Designing a Minibinder Against a Cyanobacterial Hpt Domain

How do you cover a greasy patch of protein that has negative charges all around it? This site, on an Hpt domain-containing protein from Cyanophyceae, mixes leucines and phenylalanines with aspartates and glutamate, mostly on helices. Burying the oily side chains is favorable, but taking water away from the acids has a cost.

The target sequence: MNVSSQPPNPPSTSQCSLILQIDWDHLHQLSDSDPEFEVQLLGLFVDDTDVHLIPLEDAIAHQQFDEIEKLAHYIKGASANVGVHGIYVSAEQLEIYAQHHQPDGLEHCYQAIAAHTHQLQTWVRSQQRPHPIDGCDNAPNPS

The starting binder, 76 residues long: NAEMYRFIRRQIRAFRASGAAGSAQGEARIYRFRKLLDYLRRRLAAMEEEEEDEEEIEEIEEIIEEIEEDLEELEQ

Predicted starting complex, target first:
């Protein structure tokens, strides 16, 4: 709740991509190395995950472990499909906590997933802005 | 190859199941899905020009038609 004590500097777009641990080899294979398509796929993923965060938050608030596990498993699978490892790890950890009925870890995992989803959303929007940033390492490192 | 198209269809169906389609923000998302479908159709056309895997092309055509149907339902 109190995140104001020592916030890190906002990451650059390149640092945001690294924090999310995006598997670019996987995305390149999936998209046939089309960078515009890769951004669209990541955008679809973040939109889907964002809408699932709503029932996930509710399930955590009511300690509905079966529902938490189901939603975490879904997010884990979706993140694996597009190669967003940073969200995959948090979703896997959330699934494990739910499976073992460990309520103390649920909120931390939820917050990590939500934060990474919003970071990815911000990055996706930066790739689709009308004024592209010339001379900046804003683009992902596609082949 | 076809898995990417199935993934995209699953995202559209998950969006529909979320109930968000009925909002003004949902309408903007539906428009973005429509633009993505236009992109997928152009990509399919390029694959057909190369004629390298007719079975895969046919499968992708079917998935794109299913995406169109799902999207039309959202746009009603």
């Amino acid at each position: 709740m109190n995140v104001s004590s020592q916030p890190p500097n906002p990451p650059s777009t390149s640092q945001c991509s690294l924090i999310l641990q995006i598997d670019w080899d996987h995305l390149h294979q999936l998209s046939d190395s089309d960078p515009e398509f890769e951004v669209q796929l990541l955008g679809l993923f973040v939109d889907d995950t964002d809408v699932h965060l709503i029932p996930l938050e509710d399930a955590i608030a009511h300690q509905q472990f079966d529902e938490i596990e189901k939603l975490a498993h879904y997010i884990k699978g979706a993140s694996a499909n597009v190669g967003v490892h940073g969200i995959y790890v948090s979703a896997e950890q959330l699934e494990i906590y739910a499976q073992h009925h460990q309520p103390d870890g649920l909120e931390h995992c939820y917050q990590a997933i939500a934060a990474h989803t919003h970071q990815l959303q911000t990055w996706v929007r930066s790739q689709q802005r009308p004024h592209p940033i010339d001379g900046c390492d804003n683009a992902p490192n596609p082949s | 190859n076809a898995e990417m198209y199935r993934f995209i269809r699953r995202q559209i169906r998950a969006f529909r199941a979320s109930g968000a389609a009925g909002s003004a923000q949902g309408e903007a998302r539906i428009y973005r899905f429509r633009k993505l479908l236009d992109y997928l159709r152009r990509r399919l056309a390029a694959m057909e020009e190369e004629e390298e895997d007719e079975e895969e092309i046919e499968e992708i055509e079917e998935i794109i038609e299913e995406i169109e149907e799902d999207l039309e339902e959202l746009e009603q």

Every structure and binding verdict here comes from computation, with no measurement behind it. The starting binder has no reliably predicted position on the target. Each trial modifies the best design so far and is compared with it.

Trial 1. L36E, L40M and R43E change the binder's second helix, where no contacts can yet be assigned. The variant ranks lower and is dropped. It still has no trustworthy placement, so contacts cannot explain the result.

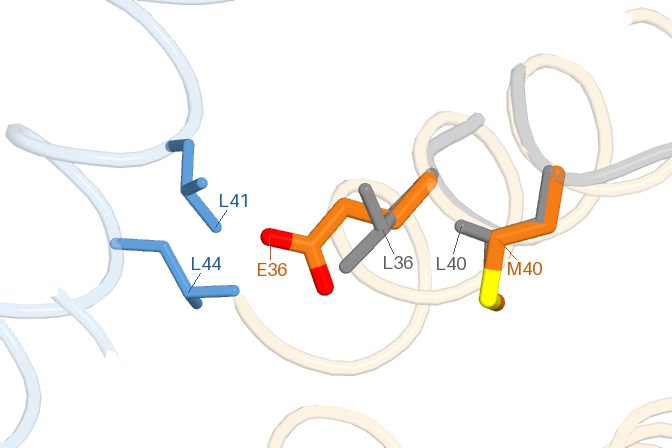
L36E and L40M near target L41 and L44, with the old binder overlaid on the new pose; old side chains are gray, new ones orange and target residues blue. Only one of the repeated predictions is pictured each time, with dashes for its possible hydrogen bonds; some don't hold up in repeat predictions, and the text doesn't count them.

Trial 2. K35V swaps a lysine on the second helix, with no known partner, for a short, branched side chain. The replacement is expected to hurt and is not kept. The binding position remains uncertain, leaving no structural explanation.

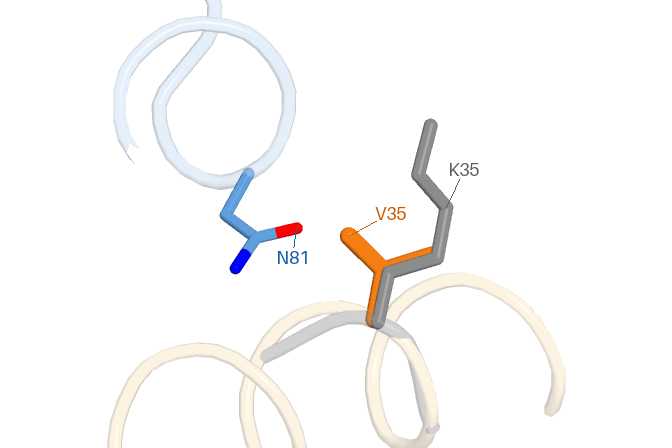
K35V near target N81, with the old binder overlaid on the new pose.

Trial 3. A28R puts a long, positive side chain on the same helix, in place of an alanine with no assignable contacts. The design is predicted to bind far more tightly and becomes the best design so far. A credible complex appears, with binder R28 forming a salt bridge to target D50, though it also lies near the like-charged target R125. The new charge pair probably helps settle the binder against this acidic surface.

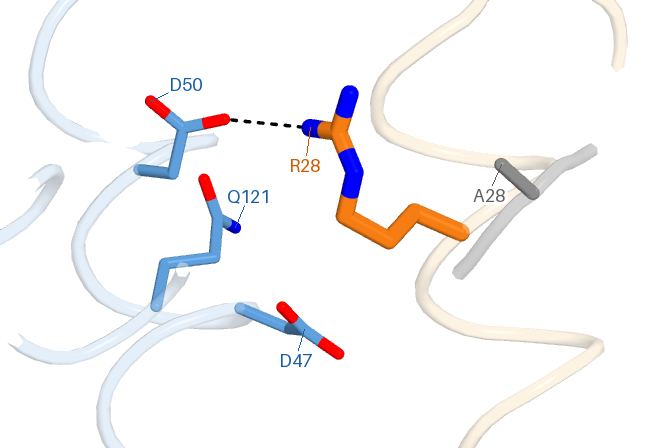
A28R near target D47, D50 and Q121, with the old binder overlaid on the new pose.

Trial 4. R29K alters the neighboring arginine, which rests against target D47, D48 and V51 and makes a salt bridge with D48. The variant ranks far lower, so arginine stays. The complex is no longer predicted with confidence. Lysine keeps the charge, which suggests that this pose needs arginine's reach or its broad hydrogen-bonding head.

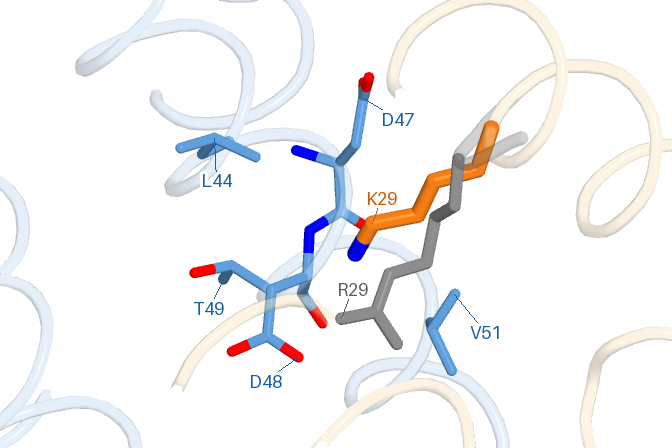
R29K near target D47, D48 and V51, with the variant overlaid on the earlier pose.

Trial 5. N1S, F7Y and A46K come together. Binder N1 grazes target Q29, L30 and D32; F7, on the first helix, sits against target L41, L44, F45, N81 and V82; and A46, on the second, has no lasting partner. The set is predicted to be helpful, and all three are carried forward.

The binder shifts, leaving S1 without a steady contact. Y7 lies against target L44, D48, A78 and V82 and hydrogen-bonds to D48, while K46 forms a salt bridge with target D32. Binder Q11 and R32 gain hydrogen bonds to target Y74 and Q40, respectively. Binder I8 trades target F37 for L44, and binder R29 loses its D48 bridge and V51 contact. The new polar pairs plausibly help, but the credit cannot be divided here.

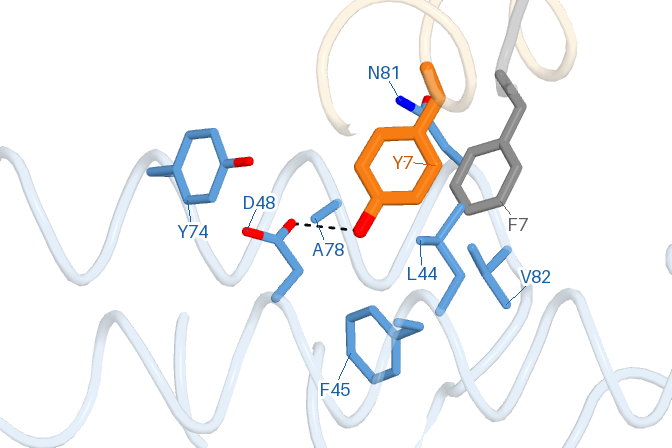
F7Y among target L44, F45, D48, Y74, A78, N81 and V82.

Trial 6. Next are E3R, L36Y and R43D. Binder L36 nestles among target F37, Q40, L41 and L44, while E3 only brushes target N81, and R43 target Q29, L30 and D32. Predicted binding is much weaker, and the set is discarded. No dependable placement remains. Tyrosine may crowd the leucine's space, or the new aspartate may repel target D32.

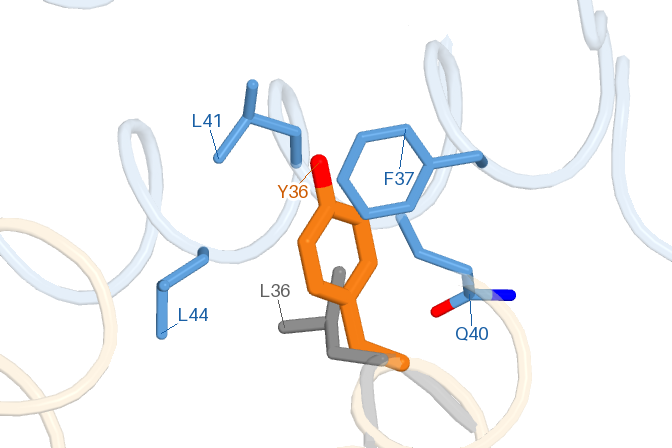
L36Y near target F37, Q40, L41 and L44, with the variant overlaid on the earlier pose.

Trial 7. Y7L removes the ring that touches target L44, D48, A78 and V82, along with its hydrogen bond to D48. This is expected to hurt badly, so tyrosine stays. In a shifted pose, L7 meets target N81 and V82 instead. The binder also loses the I8 contact with target L44 and the hydrogen bonds from Q11 to target D48 and from R32 to target Q40. Tyrosine seems to help hold the whole interface in register.

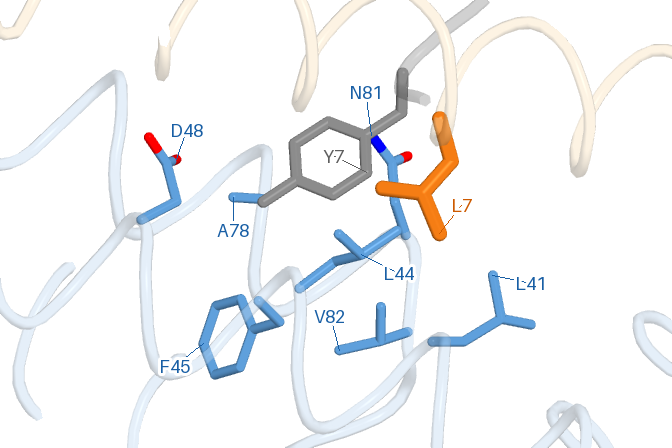
Y7L near target L44, D48, A78, N81 and V82.

Trial 8. R32P replaces a second-helix arginine that lies along target Q40, G43 and L44, hydrogen-bonding to Q40 and forming a salt bridge with D47. The design ranks far lower and is set aside. Its placement becomes uncertain. Proline cannot supply those polar interactions and probably distorts the helix too.

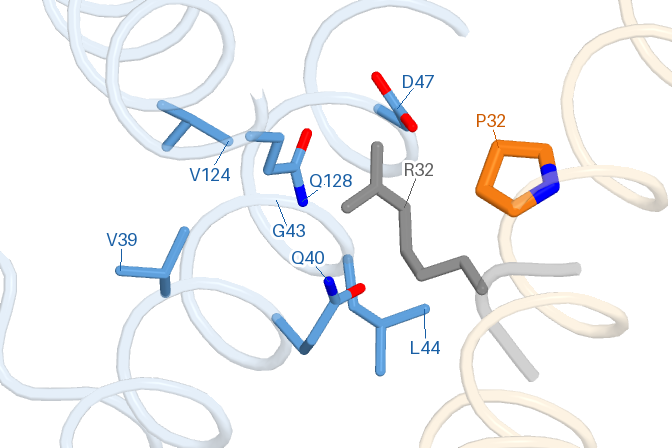
R32P near target Q40, G43, L44 and D47.

Trial 9. Y39G strips a second-helix side chain that leans on target D34, E36 and F37. The binder is predicted to bind more tightly, and this becomes the best design so far. G39 only skims target F37. Lost contacts do not readily explain a gain, though the ring may have been crowding the acids or shielding them from water.

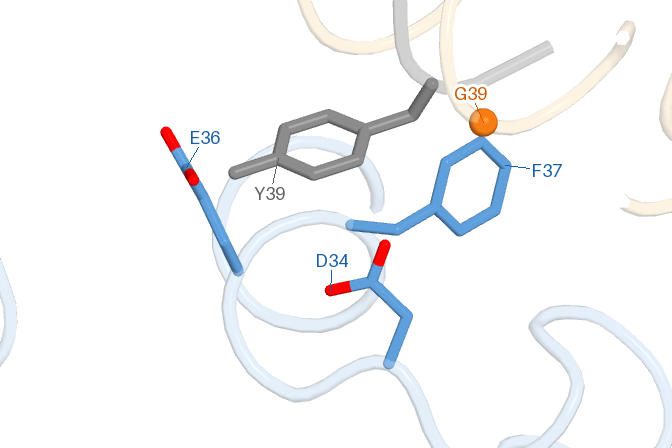
Y39G beside target D34, E36 and F37.

Trial 10. A24P, E27K and E48K change second-helix positions with no lasting target contacts. Together they are predicted to be harmful, and none is kept. The new residues find no partners either, while binder Y7 slips off target L44 and binder R32 off target G43 and L44. The effect looks indirect, perhaps through a change in the helix.

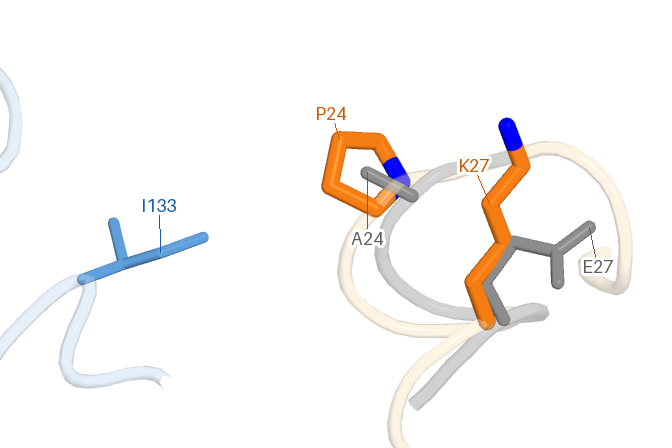
E27K and A24P, shown with target I133.

Trial 11. R32Y puts an aromatic ring where arginine spans target Q40, G43, L44 and D47. The variant is predicted to bind far more weakly and is dropped. Y32 touches target Q40 and hydrogen-bonds to target Q128, which apparently cannot make up for the lost D47 salt bridge and other arginine contacts.

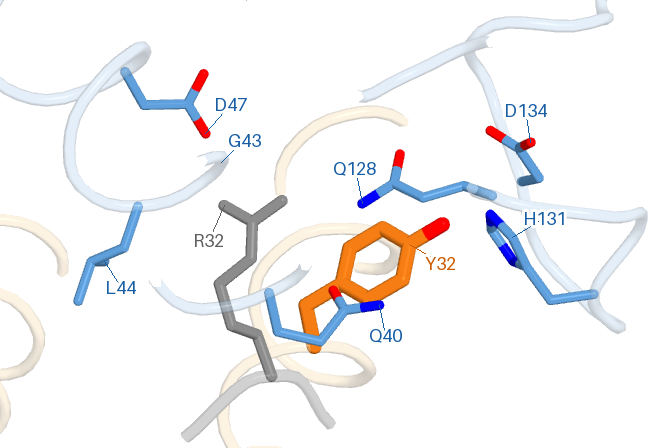
R32Y near target Q40, L44, D47 and Q128.

Trial 12. Y7W is combined with F33T and R42N. Binder Y7 touches target L44 and A78 and hydrogen-bonds to D48; on the second helix, F33 covers target L44 and R42 pairs with target D34. The combination ranks much lower and is not retained. W7 contacts target L41, F45, A78, N81 and V82 but misses D48, T33 hardly reaches L44, and N42 has no steady partner. Binder Q11 and R32 also lose hydrogen bonds. Any of the replacements could be responsible.

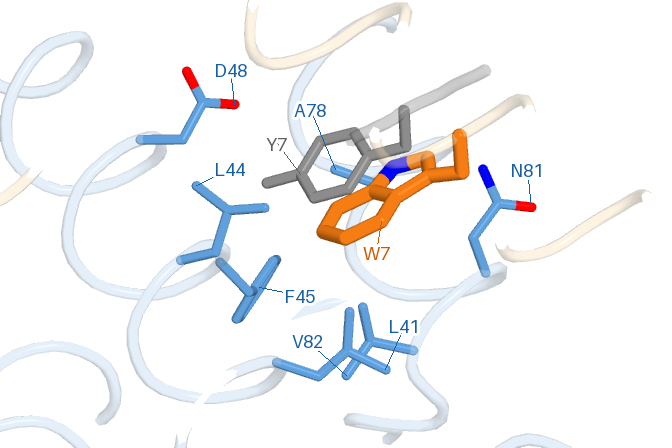
Y7W among target L41, L44, F45, D48, A78, N81 and V82.

Trial 13. M4F, R29H and R42Y are tried together. Binder M4, on the first helix, fits against target L30, F37 and L41; R29 now only brushes target D47; and R42 bridges to target D34. The set is expected to hurt substantially and is dropped. F4 merely grazes target N81, H29 stays marginal, and Y42 just reaches target D32. Binder K46 loses its salt bridge as well. Lost hydrophobic contact and lost charge pairing may both contribute.

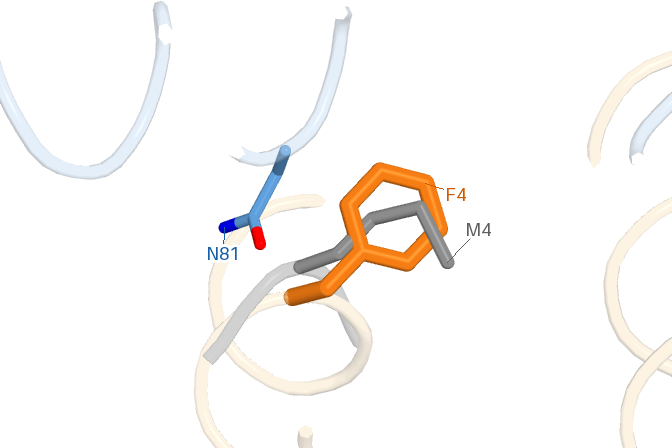
M4F near target N81, with the old binder overlaid on the new pose.

Trial 14. Q11L replaces a first-helix glutamine that touches target L44 and hydrogen-bonds to target D48 and Y74. Predicted binding is far weaker, so glutamine stays. L11 still meets L44 and D48 but cannot hydrogen-bond, and binder M4 loses target F37. Covering an aspartate without offering a polar partner is probably costly.

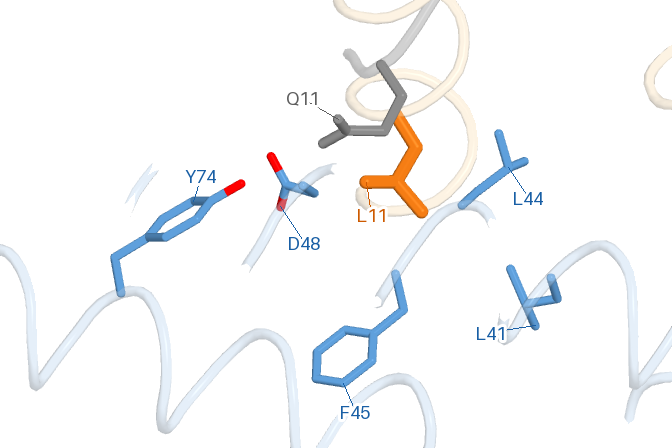
Q11L near target L44, D48 and Y74.

Trial 15. Q11Y comes with L36A and L40I. Binder Q11 bonds to target D48 and Y74, L36 sits among target F37, Q40, L41 and L44, and L40 touches target F37. The variant ranks far lower and is discarded. Y11 lies against target L44, F45 and D48 without glutamine's hydrogen bonds, A36 retains only L44, and I40 still meets F37. Binder Y7 also loses its bond to D48. Both the polar network and the hydrophobic fit appear to suffer.

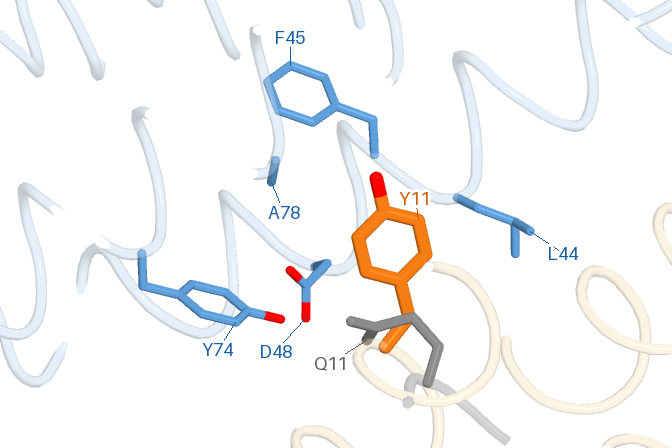
Q11Y near target L44, F45, D48, Y74 and A78.

Trial 16. Y7F removes just the hydroxyl from the tyrosine that touches target L44 and A78 and hydrogen-bonds to D48. This is predicted to be very harmful, and tyrosine is retained. F7 contacts only target V82. The bond to D48 therefore seems to hold the ring in place, which also fits the leucine and tryptophan variants.

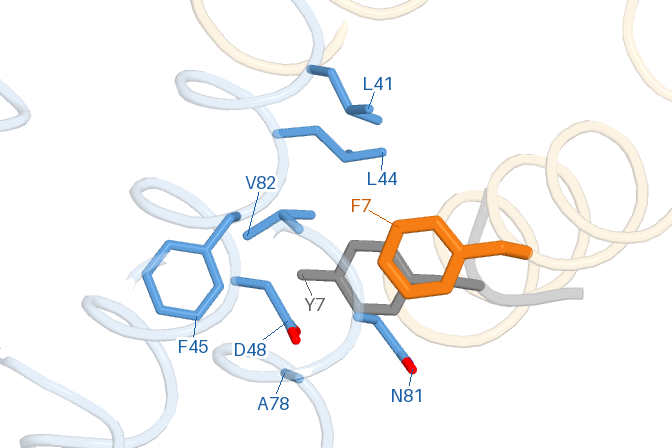
Y7F near target L44, D48, A78 and V82.

Trial 17. R32H substitutes a shorter, mostly neutral side chain for the arginine contacting target Q40, G43, L44 and D47. The design is predicted to bind more weakly, so arginine stays. H32 keeps the hydrogen bond to Q40 and touches target Q128, but loses the D47 salt bridge. The surviving bond may explain why the drop is smaller than with proline or tyrosine.

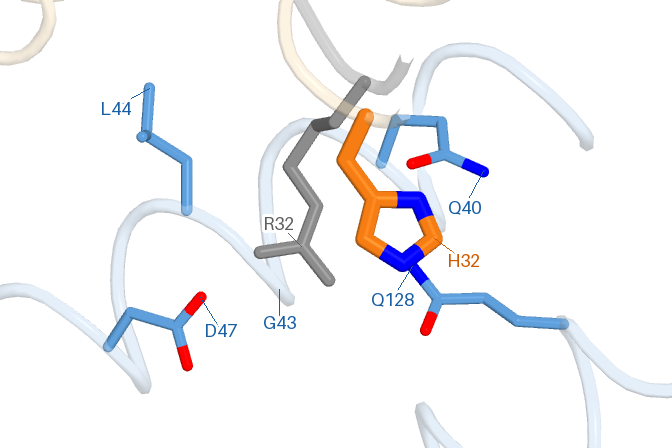
R32H near target Q40, D47 and Q128.

The best design overall comes from trial 9 and carries N1S, F7Y, A28R, Y39G and A46K. It ranks far higher than the start and has a confidently predicted interface.

Its sequence: SAEMYRYIRRQIRAFRASGAAGSAQGERRIYRFRKLLDGLRRRLAKMEEEEEDEEEIEEIEEIIEEIEEDLEELEQ

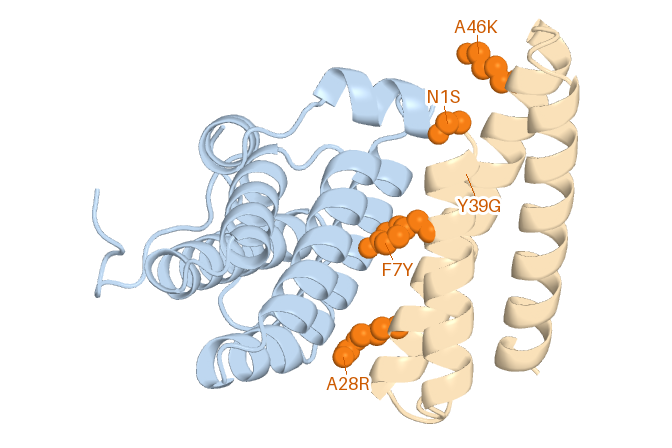
The final complex, with the target pale blue, the binder pale orange and side chains that differ from the start as orange spheres.

The predictions favor a hydrophobic center framed by specific polar partners. Binder M4, I8, F33, L36 and L40 cover target L30, F37, L41 and L44. Nonpolar side chains of about these sizes look suitable, although the evidence comes from combined replacements and I8 is never varied.

The clearest preferences are for tyrosine at binder position 7 and glutamine at 11, both hydrogen-bonding to target D48, and for arginine at 32, which links target Q40 and D47. Binder K35, R42 and K46 supply positive partners for target E36, D34 and D32, respectively. Arginines at binder positions 28 and 29 matter for the first credible pose, though neither is a main contact in the final one.

The predictions favor glycine over tyrosine at binder position 39. They argue against proline in the contact helix, against adding positive charge where it has no partner, and above all against giving up the hydrogen bonds to target D48 or the salt bridge to target D47.